Engineer: The starting design is a 65-residue minibinder against dihydrodipicolinate reductase from Nitratireductor sp.

Target, possibly one domain of the enzyme: MWIIRVLTFWLLGTSSLMAAALSEPEMRTVLSGNSIISPDFGCVYYDPSGKSVSVIRSGEKFDGRWIIKDGLYYSNGQCGLTGCTLDGEWPSFTFNRTDGGYTQPVIVIKGNYCEKDGIVS

Starting design: SADEYIAELEDFVENIDESRSVSDLQFEAQEIYISILRQDQTPEQRERAQRYMQQAYDLLQRLAQ

Structure prediction before any mutation:
Amino acid sequence: MWIIRVLTFWLLGTSSLMAAALSEPEMRTVLSGNSIISPDFGCVYYDPSGKSVSVIRSGEKFDGRWIIKDGLYYSNGQCGLTGCTLDGEWPSFTFNRTDGGYTQPVIVIKGNYCEKDGIVS
Amino acid sequence: SADEYIAELEDFVENIDESRSVSDLQFEAQEIYISILRQDQTPEQRERAQRYMQQAYDLLQRLAQ
């Protein structure tokens, strides 16, 4: 009785699996001209010019910048040096920094939601 | 060009005014870095920009303490 040992060799190549991350045009469509909210920081509005306005829970406002470069999001804050992907589908997304050290769930709202009267958190 | 903005970021780090607020300095550093990102970059230029930006973050973190 012959025992045949079949050696199944799975080559786990280091393929860059694109997570279900948005493409650069998809990310621009979601962010440009719209706002994000999170309990962790408050609200950010993304002006199509590449300017941003952040409104923190106290109501204090801060100007900033944002850009999408080579499929990655950069702005003031945690995605400032190391870019972030944006994963998910409308209206619920997650920023993931490519070093694995930052994950931020957000809700996207059309228009400049951050500067409407009574918007706090 | 990317080299001009990279030199600007290097000068920012080397000549940081420690009497300014950390948030204002961070905003300025980020402005320069985004200006670099708007340019076409070689991999070598990208690595230098990242290194200077990391130095800026480390400096600002120490000033915030």
């Amino acid at each position: 009785m012959w025992i045949i040992r079949v050696l199944t060799f799975w080559l786990l190549g280091t393929s860059s699996l694109m997570a279900a991350a948005l493409s650069e045009p998809e990310m621009r469509t979601v962010l440009s001209g719209n706002s994000i909210i999170s309990p962790d920081f408050g609200c950010v509005y993304y002006d199509p010019s590449g300017k941003s306005v952040s409104v923190i829970r106290s109501g204090e406002k801060f100007d900033g910048r944002w850009i999408i470069k080579d499929g990655l999001y950069y702005s003031n804050g945690q995605c400032g040096l190391t870019g972030c992907t944006l994963d998910g589908e409308w209206p619920s997304f997650t920023f993931n920094r490519t070093d694995g050290g930052y994950t931020q769930p957000v809700i996207v709202i059309k228009g400049n939601y951050c500067e409407k009267d009574g918007i706090v958190s | 060009s990317a080299d001009e903005y990279i030199a600007e970021l290097e000068d920012f780090v080397e000549n940081i005014d420690e009497s300014r607020s950390v948030s204002d300095l961070q905003f300025e550093a980020q402005e320069i870095y985004i200006s670099i990102l708007r340019q076409d970059q070689t991999p070598e230029q990208r690595e230098r920009a990242q290194r200077y930006m990391q130095q800026a973050y480390d400096l600002l973190q120490r000033l915030a303490q």

How does it sit?

Analyst: Its second helix lies across the target's strands and loops. Binder Q30 meets target N76 and G80, E31 pairs with target R65, and I34 and L37 cover target I67. From the third helix, R46 pairs with target D70, while M53, Q54 and Y57 surround target L81. None of these binders has been made or assayed, so structures and outcomes alike are predictions. Each mutant is built on and compared with the template, the best design so far.

Engineer: What does E31R do?

Analyst: Binder E31 rests against target R65 in a salt bridge. With arginine, predicted binding is greatly reduced. No reliable pose emerges, plausibly because two positive charges now face each other.

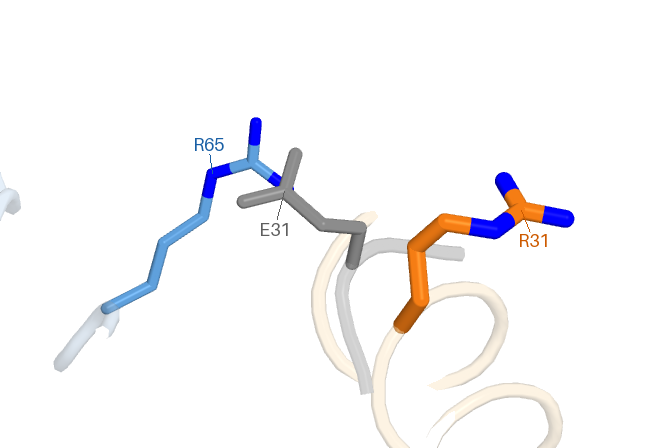
E31R beside target R65, with the old side chain gray, the new one orange and target residues blue. Each close-up shows one of several predicted models, with close polar atoms joined by dashes; some don't hold up in repeat predictions, and the text doesn't count them.

Engineer: And E31M?

Analyst: This replaces the same salt-bridging glutamate, and is predicted to weaken binding. The placement is uncertain, but methionine probably offers too little in exchange for a polar interaction.

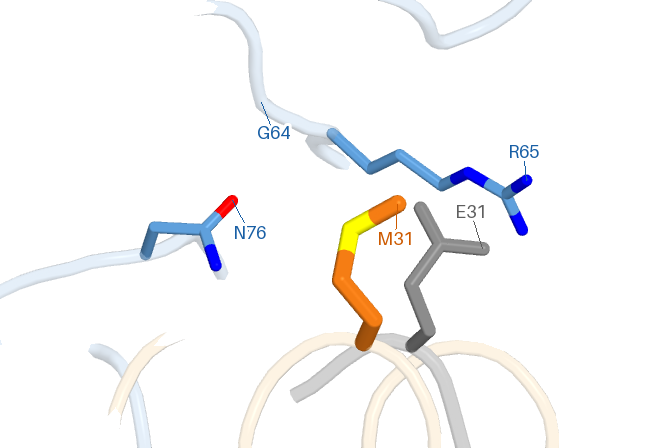
E31M with target G64, R65 and N76.

Engineer: What about E31N?

Analyst: Again the charge pairing with target R65 goes. The mutant outperforms in silico and becomes the template. N31 lies against R65, makes a backbone hydrogen bond with it, and also bonds to target N76. Binder S35 gains a hydrogen bond to R65 and R38 one to target G50, while Q30 switches its backbone partner from target G80 to G77. A short, neutral, polar side chain seems to suit this spot.

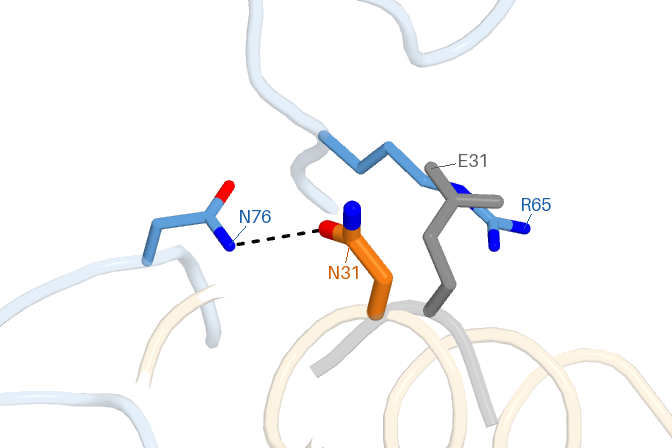
E31N with target R65 and N76.

Engineer: How does Q30K fare?

Analyst: Binder Q30 hydrogen-bonds to target N76 and the G77 backbone, and touches G80. Lysine is predicted to be severely damaging. There is no dependable pose; a long, charged side chain may fit poorly against this loop.

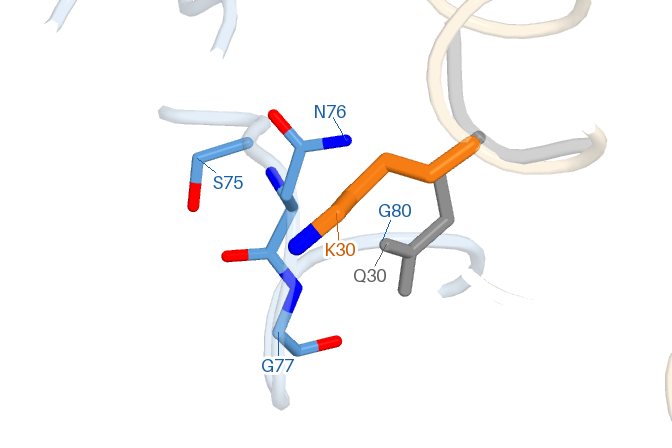
Q30K laid onto the earlier design's pose, with target S75, N76, G77 and G80.

Engineer: And Q26R, a turn earlier in the helix?

Analyst: Binder Q26 only grazes target G77. Predicted binding is improved, so arginine is carried forward. R26 makes no consistent target contact, which leaves the gain unexplained.

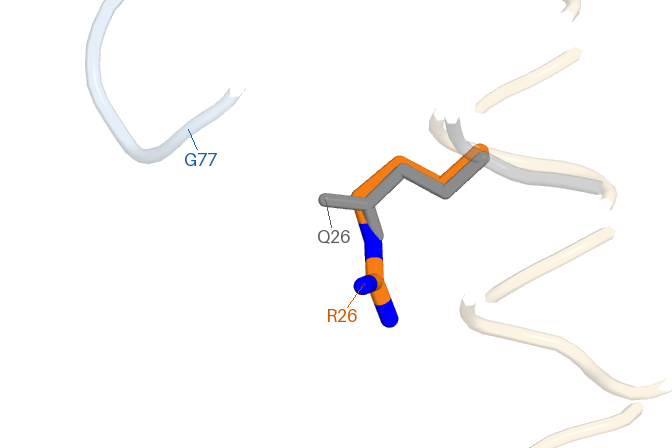
Q26R near target G77.

Engineer: What happens with Q30D+L37F+R38Q+Q54S?

Analyst: Binder Q30 bonds to target N76 and G77, and L37 nestles against target I67, K69 and Y74. R38 contacts target G50 and I67, close to the like-charged R65, and Q54 brushes target L81. The set is computed to be highly unfavorable. It has no convincing placement, and this mutant alone cannot apportion the blame.

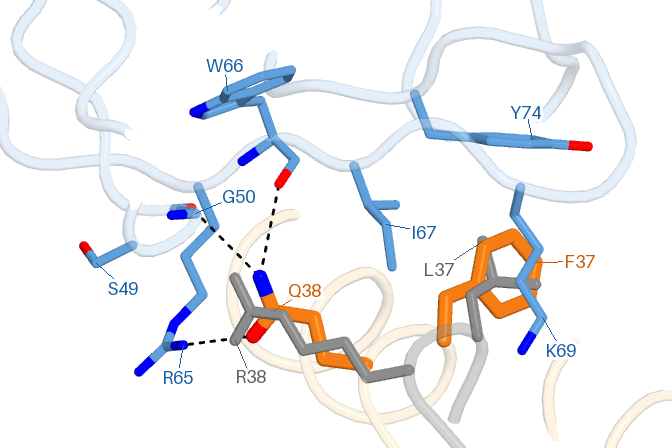
R38Q and L37F with target G50, R65, I67, K69 and Y74.

Engineer: And L37F alone?

Analyst: Besides packing against those three target residues, binder L37 makes a backbone hydrogen bond with K69. Phenylalanine is predicted to weaken binding sharply. No pose is trustworthy, and the ring is probably too bulky for the leucine's niche. That could account for the previous mutant, though it does not clear the other substitutions.

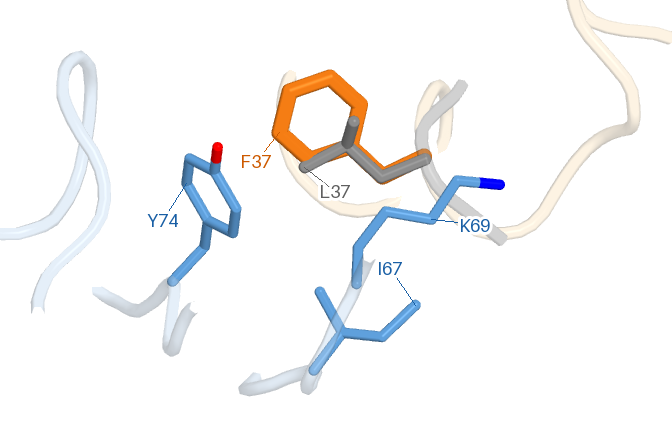
L37F with target I67, K69 and Y74.

Engineer: What about F27L+Y33F?

Analyst: Binder F27 lies over target D63, G64 and N76, and Y33 leans on target Y74. The pair underperforms badly in silico. L27 retains only N76, F33 touches Y74 and L81, and binder R38 loses its bond to target G50. Reduced coverage or the missing hydroxyl might be responsible, but neither is isolated.

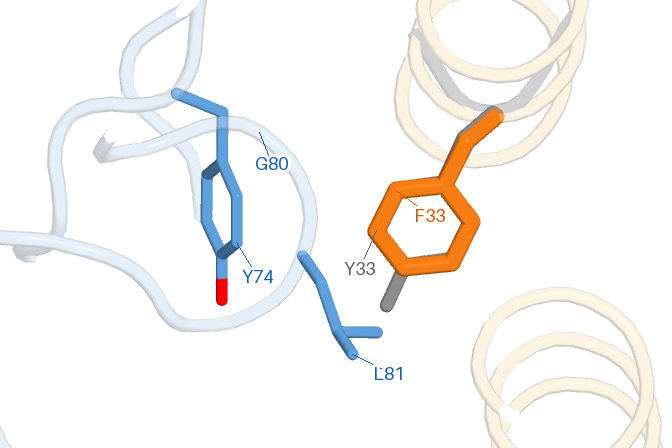
Y33F with target Y74, G80 and L81.

Engineer: How about N31W+I34Y+S35W+R46E?

Analyst: Binder N31 and S35 hydrogen-bond to target R65, and N31 also to N76. I34 sits against target R65, I67 and S75, and R46 pairs with target D70. Predicted binding is drastically reduced, with no credible pose. Three large aromatics may crowd the interface, and glutamate may repel D70.

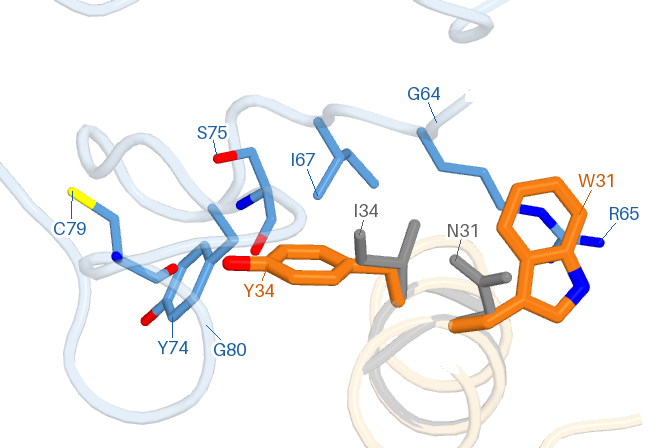
I34Y and N31W laid onto the earlier design's pose, with target R65, I67, Y74 and S75.

Engineer: And F27N+Q30S+Q39E+E44A?

Analyst: Binder F27 covers target D63, G64 and N76, and Q30 bonds to target N76 and G77. Q39, in a loop, has a backbone hydrogen bond with target K69, while E44 has no regular partner. The combination is predicted to be advantageous and becomes the template. N27 makes a backbone hydrogen bond with N76, S30 rests against N76, E39 keeps the K69 bond, and A44 stays uninvolved. Binder Y33 shifts from target Y74 to G80. Smaller polar residues may fit the N76 loop more closely, although the credit belongs to the whole set.

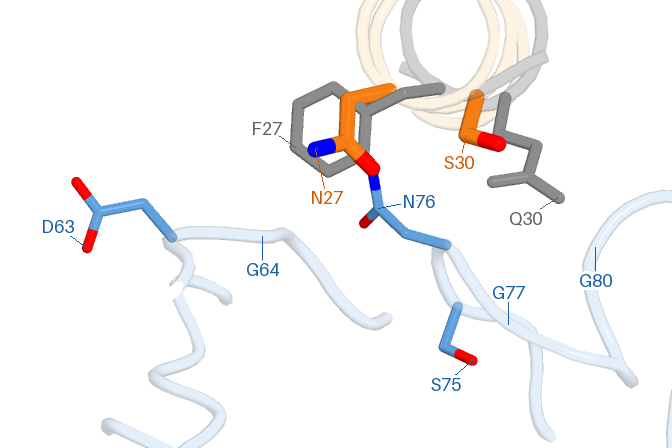
Q30S and F27N with target D63, G64, N76 and G77.

Engineer: What does M53A do?

Analyst: Binder M53, in the third helix, presses against target L81. Alanine is predicted to strengthen binding and is kept. A53 hardly reaches L81, but binder A29 now meets it, while R26 and S30 settle against target G77 and G80 respectively. Some contacts go, including binder E39's bond with target K69. Removing bulk perhaps lets this target loop sit closer to the second helix.

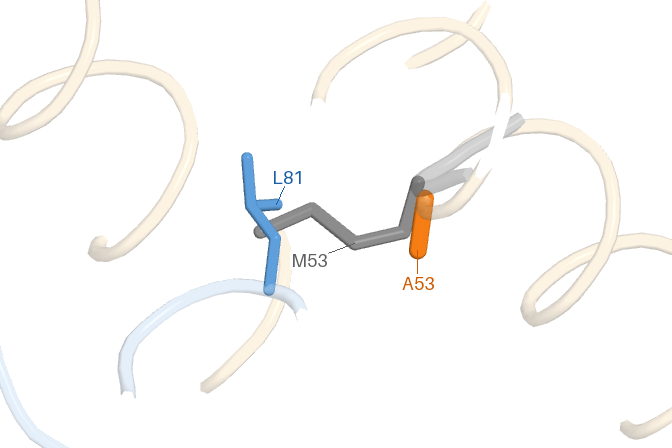
M53A beside target L81, with the old binder laid onto the new pose.

Engineer: What about A29G+L37F?

Analyst: Binder A29 touches target L81, and L37 still sits against target I67, K69 and Y74. This pair is computed to be strongly unfavorable, without a reliable pose. L37F is the likely cause given its earlier behavior, though glycine could also loosen the helix.

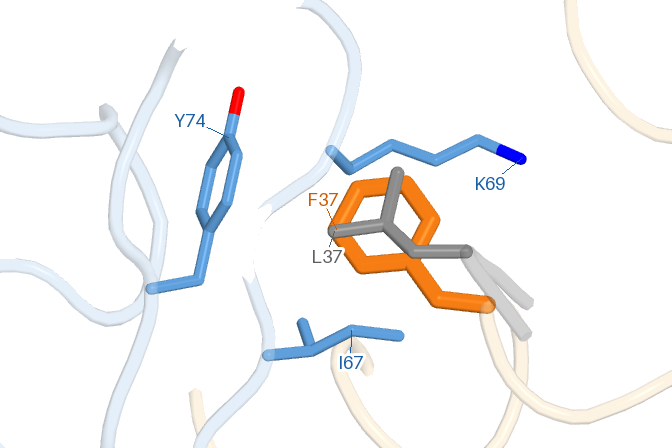
L37F with target I67, K69 and Y74.

Engineer: And Y57H+Q61E?

Analyst: In this template, binder Y57 lies against target L81 and R97 and hydrogen-bonds to R97 and D99. Q61 has no lasting contact. The mutant outperforms in silico, and both substitutions stay. H57 keeps the packing and the D99 bond, and trades the R97 bond for one to target T82. E61 forms a salt bridge with R97, despite the nearby negative D99. The two may share this polar patch effectively, but their contributions cannot be separated.

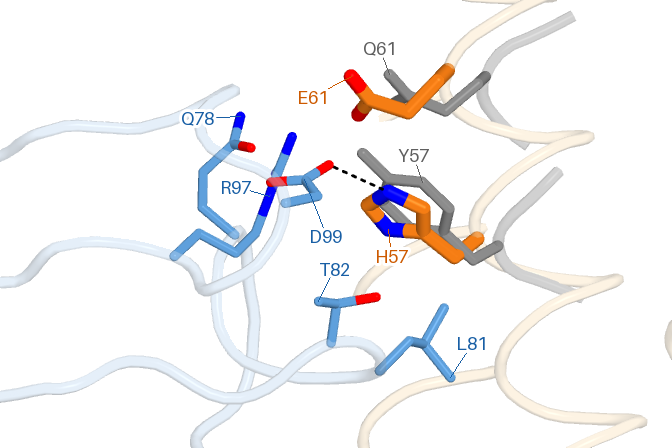
Y57H and Q61E with target L81, T82, R97 and D99.

Engineer: How does A56P fare?

Analyst: Binder A56 also borders target L81. Predicted binding is reduced. Proline retains that contact, but binder S30 loses its hold on target N76 and G77. Since proline lacks a backbone amide hydrogen, it may distort the third helix and shift the neighboring one.

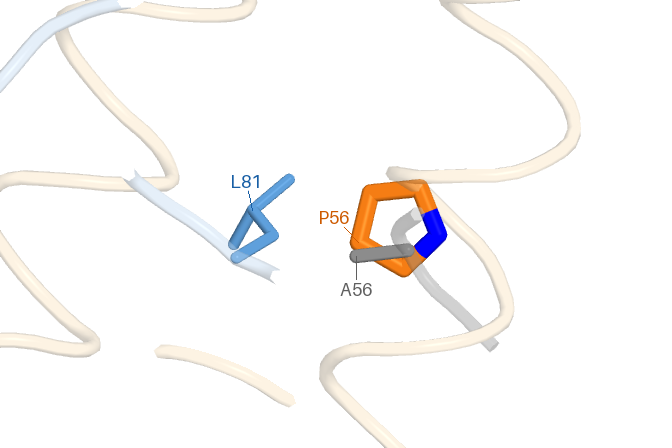
A56P beside target L81.

Engineer: What happens with N31F+A53L?

Analyst: Binder N31 hydrogen-bonds to target R65, and A53 just skims target L81. The pair is predicted to be very damaging. F31 and L53 both pack against those partners, yet binder R38 loses a bond to target W66, R46 its salt bridge with target D70, and A56 its contact with L81. Added bulk at either site may push other parts of the interface apart.

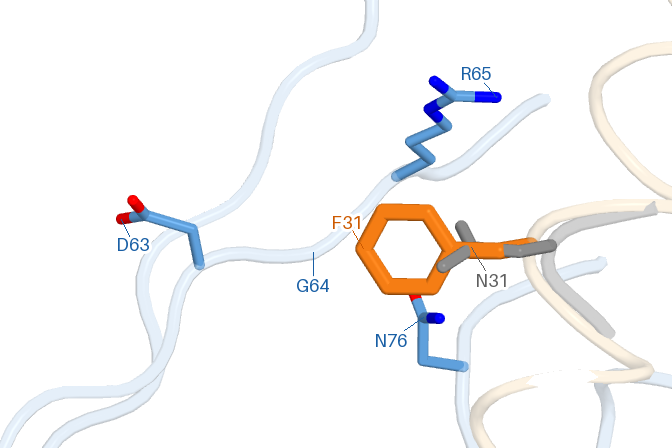
N31F with target D63, G64, R65 and N76.

Engineer: And R26N?

Analyst: Binder R26 now lies along target G77 and Q78. Predicted binding is essentially unchanged, and the template keeps arginine. N26 hydrogen-bonds to the G77 backbone, while binder S30, N31 and H57 each give up an interaction. The gain and losses may roughly cancel.

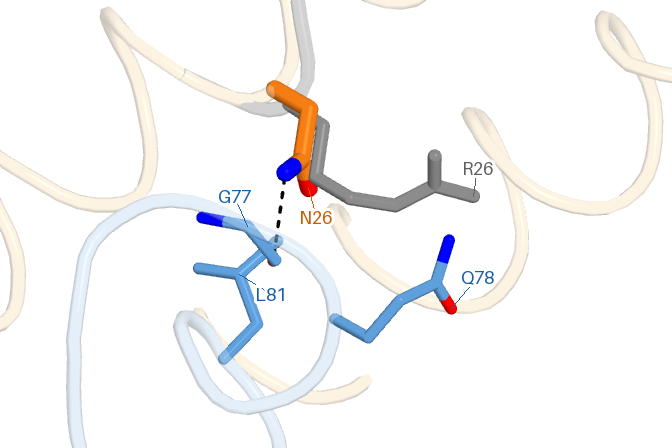
R26N with target G77, Q78 and L81.

Engineer: Which design comes out best overall?

Analyst: The one carrying Q26R+F27N+Q30S+E31N+Q39E+E44A+M53A+Y57H+Q61E. Its predicted binding is greatly improved over the start, and its interface is modelled with confidence.

Final design: SADEYIAELEDFVENIDESRSVSDLRNEASNIYISILREDQTPAQRERAQRYAQQAHDLLERLAQ

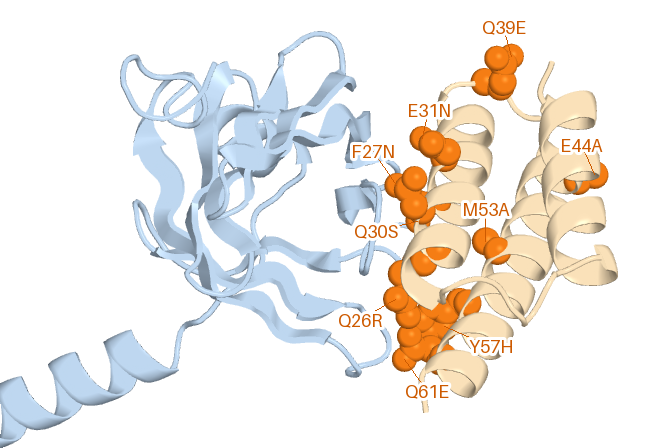
The whole final complex, with the target pale blue, the binder pale orange and side chains that differ from the start as orange spheres.

Engineer: So what does this target want from a binder?

Analyst: The predictions favor an aliphatic center, with binder I34 and L37 against target I67 and Y74, and Y33 alongside. Next to it they favor short, neutral, polar side chains: binder N27 and S30 at the target's N76 loop, and N31 and S35 at target R65. Target L81 appears to need room, which alanines at binder positions 29, 53 and 56 leave it. Toward the edges, binder R38 bonds to the backbone of target G50 and W66, and H57 to target T82 and D99, while R46 and E61 complement the charges of target D70 and R97. Binder position 26 accepts arginine or asparagine.

They disfavor phenylalanine at 37, lysine at 30, arginine or methionine at 31, and proline at 56. Aromatics at 31, 34 and 35 and a reversed charge at 46 also look risky, though that evidence comes only from combined substitutions.